Q: The target is the bacterial ribonuclease P protein component: MIPQENRLKHMKDFEILFKEGRFFAGKFITAKVWKIEPEKYPRRKYNADDLKIGFVVSVKVSKSAVKRNRIKRQMREVVRLLLKDGKLKTGFHVSIMAKPGTVGVEYKEIERDIKMVLERAGVVGVD

The starting minibinder, our first template, is: QKEEHMSLEDRAHNYIAAVMQFPEFREFLKENGFELPAEFKSEKETKEVFDRFLRILKEFRELNQ

Modelled complex:
Amino acid sequence: MIPQENRLKHMKDFEILFKEGRFFAGKFITAKVWKIEPEKYPRRKYNADDLKIGFVVSVKVSKSAVKRNRIKRQMREVVRLLLKDGKLKTGFHVSIMAKPGTVGVEYKEIERDIKMVLERAGVVGVD
Amino acid sequence: QKEEHMSLEDRAHNYIAAVMQFPEFREFLKENGFELPAEFKSEKETKEVFDRFLRILKEFRELNQ
């Protein structure tokens, strides 16, 4: 499971992320990425050093809840390992969203795509 | 850092899907007769559905202050 401190977990946080964030697209997933600006939302008491990630798989991807949950678990596992290995920078809120073409795609393809998108977004740890 | 463009339909759909993942709000939407279709068929439909979604969301927030 992703550590609690790294979970984007409140509805309002997703609302803000989708308003403020920049959009990045891969072959199988897309991402909204916000470099946290706590001064814009003082009542939220955001911390500029946080790293919080959320995952979205809509009915657009599949009408099957079982398939959507499986895709979401795969995406979470990719991010869990990146976090465990210290590969992600702090200072971001991120939402990772599956595209319709993700159904039936192997874990390694999803992994490659997420890594590529997060690298382009500046979230992967590069000096 | 390249940023890509997304259609209005897809932007609205992704936003709604993200917020709908929260069970209390999802049930509130259901009580208000809102259902997210798998796709929007036009920009006009997208705006109508999204405006309705936002009104329900505002009401939900006011009840949960």

Where do they meet?

A: The binder's first helix lies against the target's Met11, Phe14, Glu15 and Phe18, reaching Ser58 and Lys60, while its opening loop meets target Phe23. All structures and outcomes here are computed, with no experiment behind them.

Q: In helix 1, Asp10 pairs with target Lys60, and Tyr15 rests on target Glu15 and Phe18. How does a mutant with lysine and histidine in their respective places bind?

A: More weakly than the template, by prediction. No reliable pose emerges, though lysine may repel Lys60.

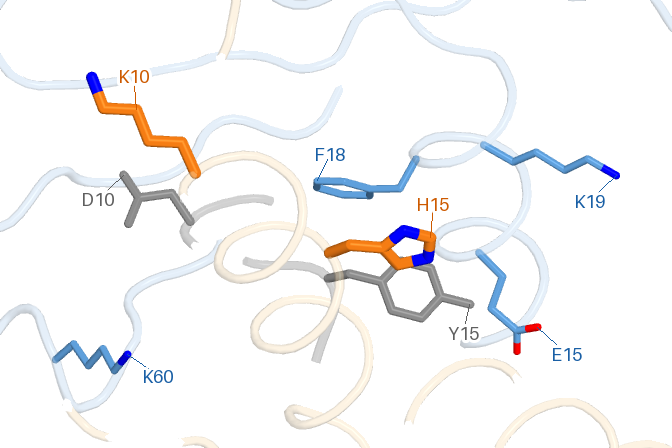
Lysine for Asp10 and histidine for Tyr15 near target Glu15, Phe18 and Lys60, with old side chains gray, new ones orange and target residues blue. Throughout, dashed lines are the polar contacts of just the one model drawn; the discussion ignores those that don't recur across predictions.

Q: Would phenylalanine in place of both Asn14 and Tyr15 make the binder better? Asn14 only grazes the target.

A: Probably, yes, and this becomes the template. Binder Phe14 settles against target Phe18, Phe23, Thr30 and Met97, while Phe15 keeps tyrosine's partners. Covering that largely nonpolar patch plausibly outweighs losing the Asp10 salt bridge, though neither change is tested alone.

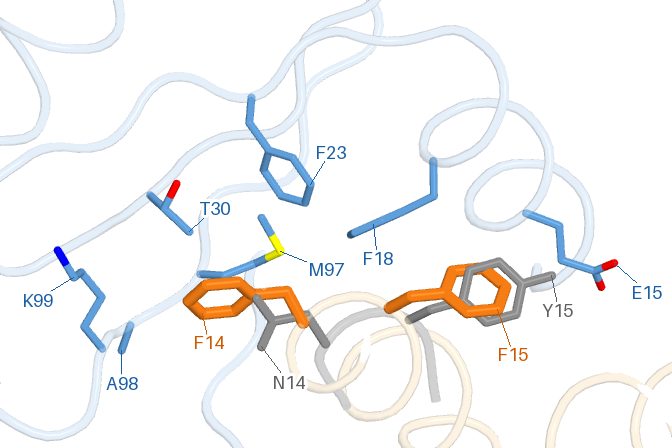
Phenylalanine for Asn14 and Tyr15, near target Glu15, Phe18, Phe23, Thr30 and Met97.

Q: Is binding worse with glutamate in place of Arg11 and tyrosine in place of Phe22?

A: Arg11 has no steady partner, while Phe22, in a loop, lies against target Lys9, His10, Met11 and Phe14. Yes, it is predicted to be worse. Glu11 hardly reaches the target. Tyr22 adds backbone hydrogen bonds, but binder Gln21 leaves target Phe14, so the hydroxyl may disturb nearby packing.

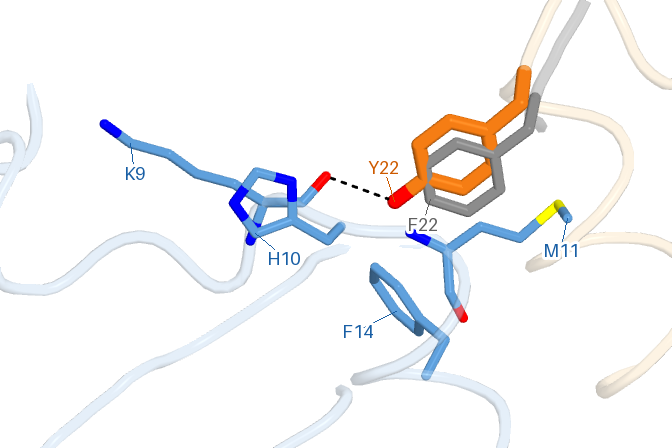
Tyrosine for Phe22, near target Lys9, His10, Met11 and Phe14.

Q: Tell me what that tyrosine does to affinity alongside methionine in place of Phe15, which touches target Glu15 and Phe18.

A: It lowers predicted affinity greatly. Met15 keeps both partners and Tyr22 again bonds to the target backbone, but Gln21 loses its packing once more. A flexible chain may also replace a ring poorly.

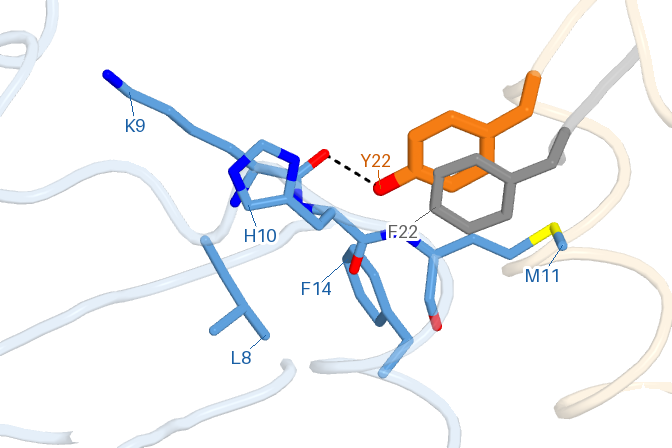
Tyrosine for Phe22, near target Leu8, Lys9, His10, Met11 and Phe14.

Q: Met6 in the opening loop touches target Phe23, and Phe60 in helix 3 touches target Met11. Is tryptophan in place of Met6, with isoleucine in place of Phe60, beneficial, detrimental or neutral?

A: Strongly detrimental, as modelled. Without a trustworthy pose, contacts cannot say why.

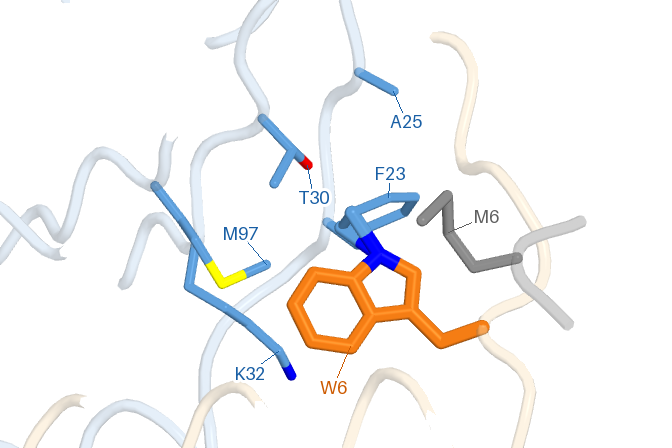
Tryptophan for Met6, near target Phe23, Thr30 and Met97.

Q: Phe25 in helix 2 also touches target Met11. What are lysine in place of Phe22 and tyrosine in place of Phe25 likely to do to binding?

A: Likely diminish it sharply. Tyr25 keeps Met11, but Lys22 trades the ring's packing for a hydrogen bond to target Lys9's backbone, and binder Phe60 loses Met11. A charge probably suits this greasy spot poorly.

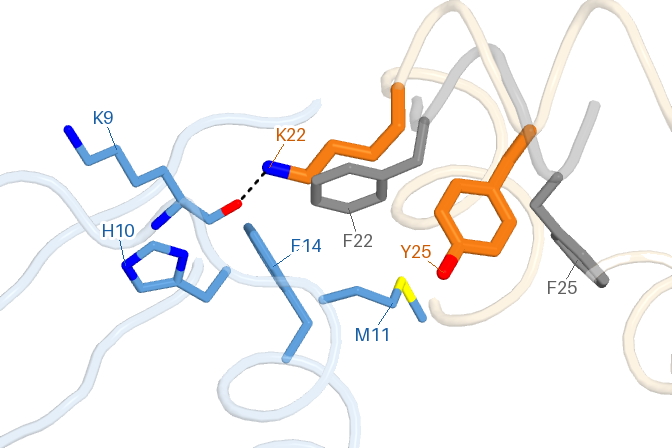
Lysine for Phe22 and tyrosine for Phe25, near target Lys9 and Met11.

Q: How does binding compare with tryptophan in place of Gln1 and serine in place of Ala17?

A: Terminal Gln1 only brushes the target, and Ala17 in helix 1 meets target Ser58. The mutant is predicted to bind about as the template does, and is not kept. Trp1 finds no steady partner and Ser17 keeps Ser58, which may explain the tie.

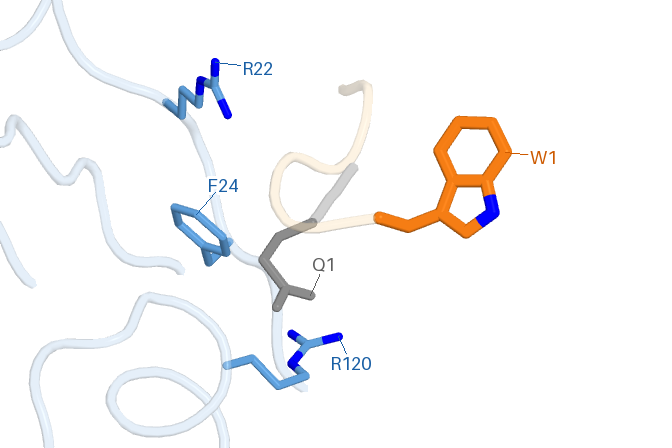
Tryptophan for Gln1, near target Arg22, Phe24 and Arg120.

Q: Would leucine in place of Phe15 and isoleucine in place of Phe22 help? Those rings cover the target from Lys9 to Phe18.

A: Probably not; it looks far worse. Leu15 loses target Glu15, and Ile22 loses target His10 and Phe14. Together, the smaller side chains seem to cover too little.

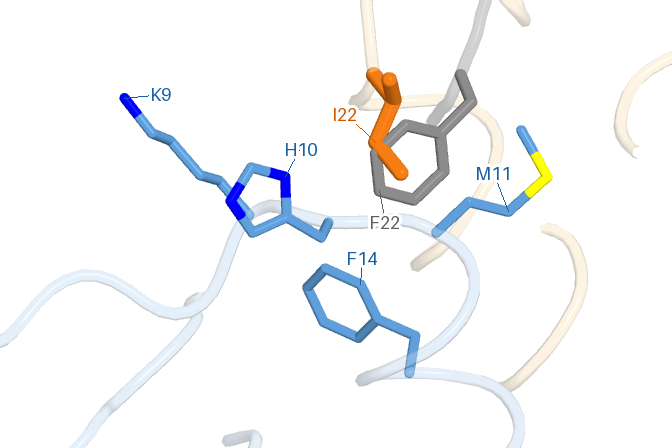
Isoleucine for Phe22, near target Lys9, His10, Met11 and Phe14.

Q: Is binding worse with glutamate in place of the loosely engaged Gln1 and histidine in place of Phe15, beside target Glu15 and Phe18?

A: Yes, the prediction is worse. Glu1 makes a backbone hydrogen bond with target Arg120, but His15 keeps only Phe18. Its smaller, more polar ring may span the site less well.

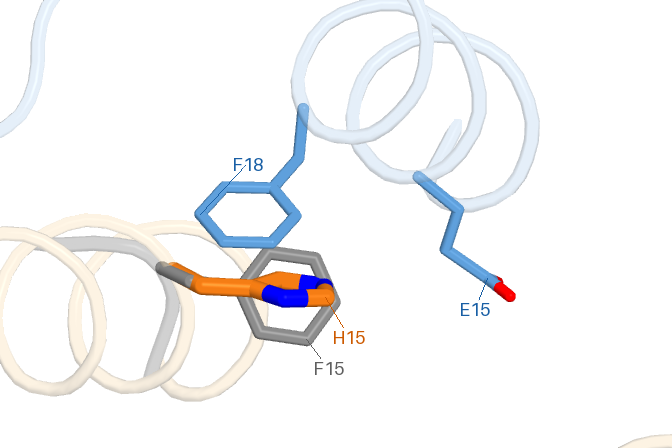
Histidine for Phe15, near target Glu15 and Phe18.

Q: Loop residue Glu3 leans on target Arg22 and Phe23, and Ala17 on target Ser58. What do histidine in place of Glu3 and methionine in place of Ala17 do to affinity?

A: They lower computed affinity. His3 loses Phe23, while Met17 adds target Val59. Either the lost contact or the added bulk could be responsible.

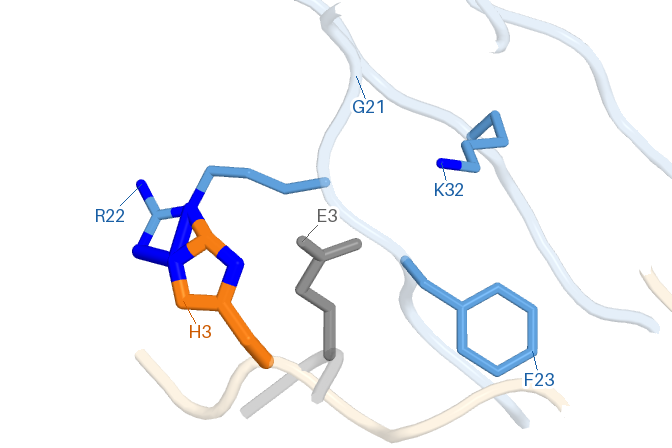
Histidine for Glu3, near target Arg22 and Phe23.

Q: Choose a label for glutamate in place of Lys2, which has no steady partner, with histidine again in place of Phe15.

A: Detrimental, by prediction. Glu2 only skims the target, and His15 again loses target Glu15. The repetition casts suspicion on histidine without isolating it.

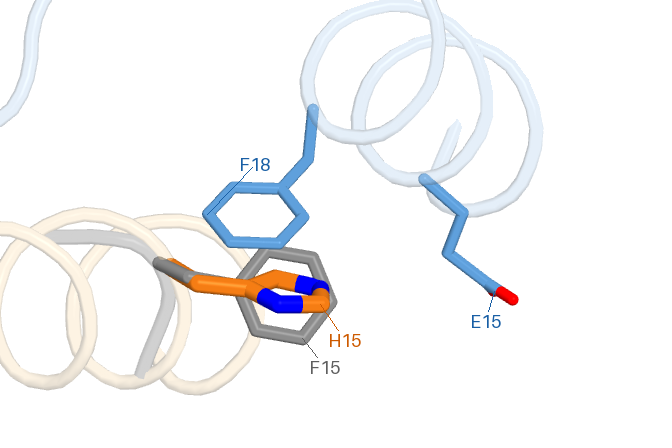
Histidine for Phe15, beside target Glu15 and Phe18.

Q: What are valine in place of Phe22 and serine in place of Phe25 likely to do? Both rings touch target Met11.

A: Likely nothing much, so the template stays. Both newcomers keep Met11, and Val22 keeps target Phe14. Elsewhere, binder Asp10 pairs with target Lys60 and binder Ala38 reaches target Val59, perhaps compensating. These two rings are apparently not indispensable.

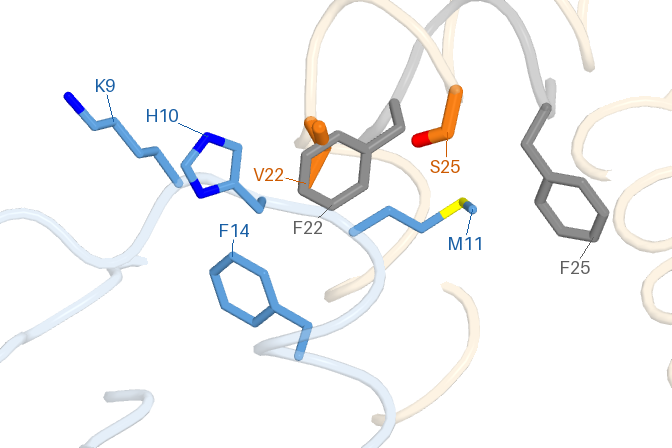
Valine for Phe22 and serine for Phe25, near target Met11 and Phe14.

Q: Would serine in place of Ala18, against target Phe18, and aspartate in place of Phe25, against target Met11, improve the binder?

A: Probably not; it looks far worse, with no dependable pose. Burying a hydroxyl and a charge against nonpolar side chains may cost too much.

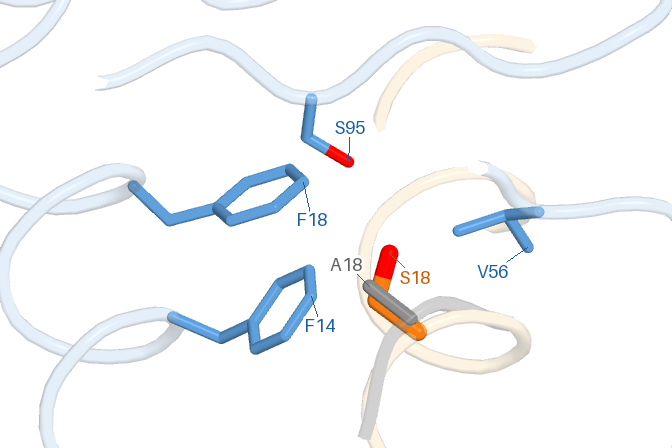
Serine for Ala18, near target Phe14, Phe18 and Val56.

Q: Val19 in helix 1 touches target Met11, and Leu57 in helix 3 touches target Glu15. Is binding worse with leucine in place of Val19 and tyrosine in place of Leu57?

A: No, it is predicted to be better, and this becomes the template. Tyr57 lies against both residues and hydrogen-bonds to Glu15, while Leu19 makes only glancing contact. Tyrosine, offering both ring and hydroxyl, seems the likelier contributor, but the changes come together.

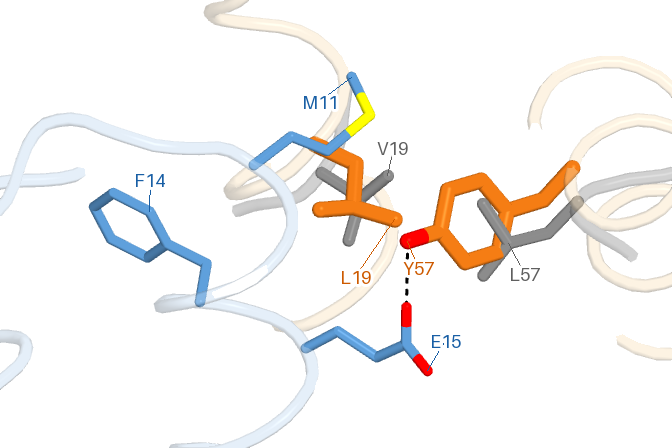
Leucine for Val19 and tyrosine for Leu57, near target Met11, Phe14 and Glu15.

Q: Back at the rings covering target Phe18 and Met11, what do arginine in place of Phe15 and leucine in place of Phe22 do to affinity?

A: They lower expected affinity greatly. The pose is too uncertain to show whether Arg15 pairs with target Glu15; lost aromatic packing is one possible cause.

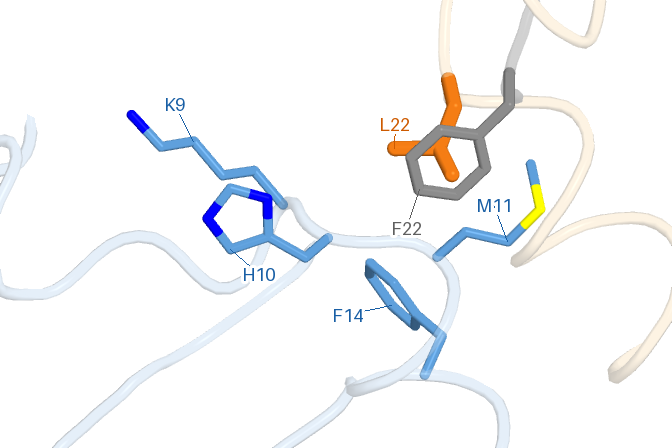
Leucine for Phe22, near target Lys9, His10, Met11 and Phe14.

Q: In helix 1, His13 touches target Lys60, and Ala17 target Ser58. Which label fits tyrosine in place of His13 with glycine in place of Ala17?

A: Beneficial, as modelled, and both are carried forward. Tyr13 spans Ser58 and Lys60, Gly17 grazes target Val56, and binder Phe14 gains target Ala31, Val56 and Ser95. Removing a methyl group may let the helix settle closer.

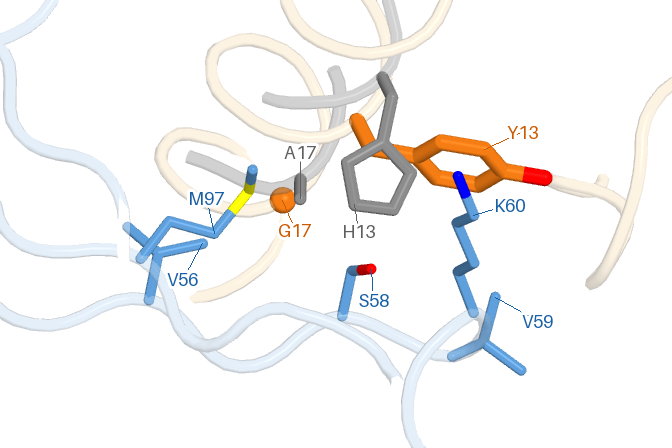
Tyrosine for His13 and glycine for Ala17, near target Val56, Ser58 and Lys60.

Q: What are glutamate in place of that Tyr13 and alanine in place of Arg61 likely to do? Arg61, in helix 3, forms a salt bridge with target Glu15 but sits near target Lys12.

A: Likely diminish binding. Glu13 touches target Lys60 without a salt bridge, binder Glu9 loses its own bridge to that lysine, and Ala61 has no steady partner. Relieving the repulsion from Lys12 apparently does not repay these losses.

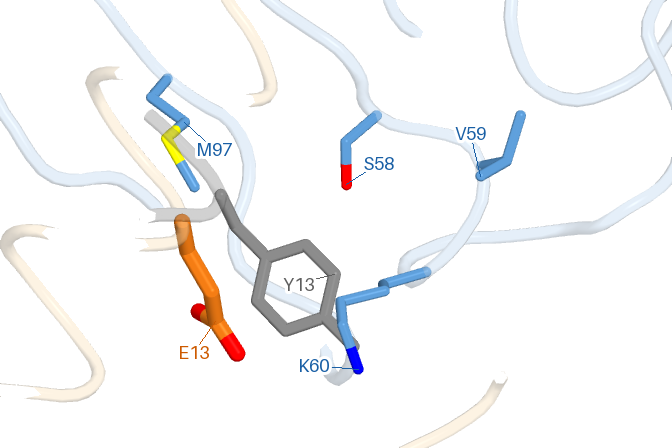
Glutamate for Tyr13, near target Ser58 and Lys60.

Q: Which design comes out best?

A: The one carrying Tyr13, Phe14, Phe15, Gly17, Leu19 and Tyr57, predicted to be far better than the start, with a confidently modelled interface: QKEEHMSLEDRAYFFIGALMQFPEFREFLKENGFELPAEFKSEKETKEVFDRFLRIYKEFRELNQ

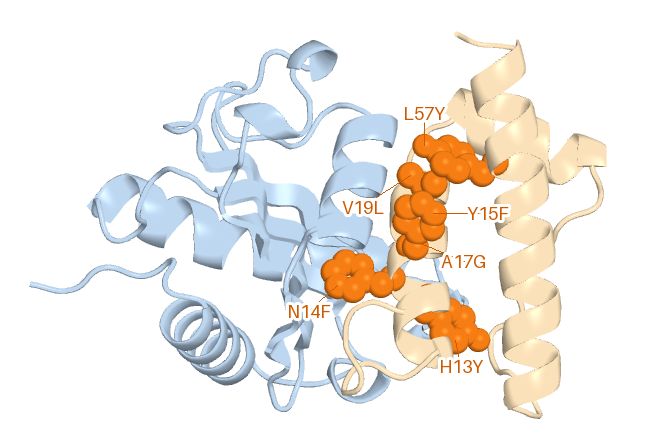
The final complex, with the target pale blue, the binder pale orange and side chains that differ from the start as orange spheres.

Q: What does this target want from a binder?

A: The predictions favor an aromatic face on helix 1: Phe14 on the target's sheet around Thr30 and Met97, Phe15 across target Glu15 and Phe18, and Tyr13 over target Ser58 and Lys60, with small residues at 17 and 18. They favor surrounding target Met11 with uncharged side chains, here Leu19, Phe22, Phe25, Tyr57 and Phe60, although valine at 22 with serine at 25 is tolerated. Polar partners complete the interface: Tyr57 and Arg61 for target Glu15, and Glu9 for target Lys60.

They argue against charges at 15, 22 or 25, tyrosine at 22, and histidine or nonaromatic residues at 15. Because every mutant carries two changes, each single-position preference remains an inference.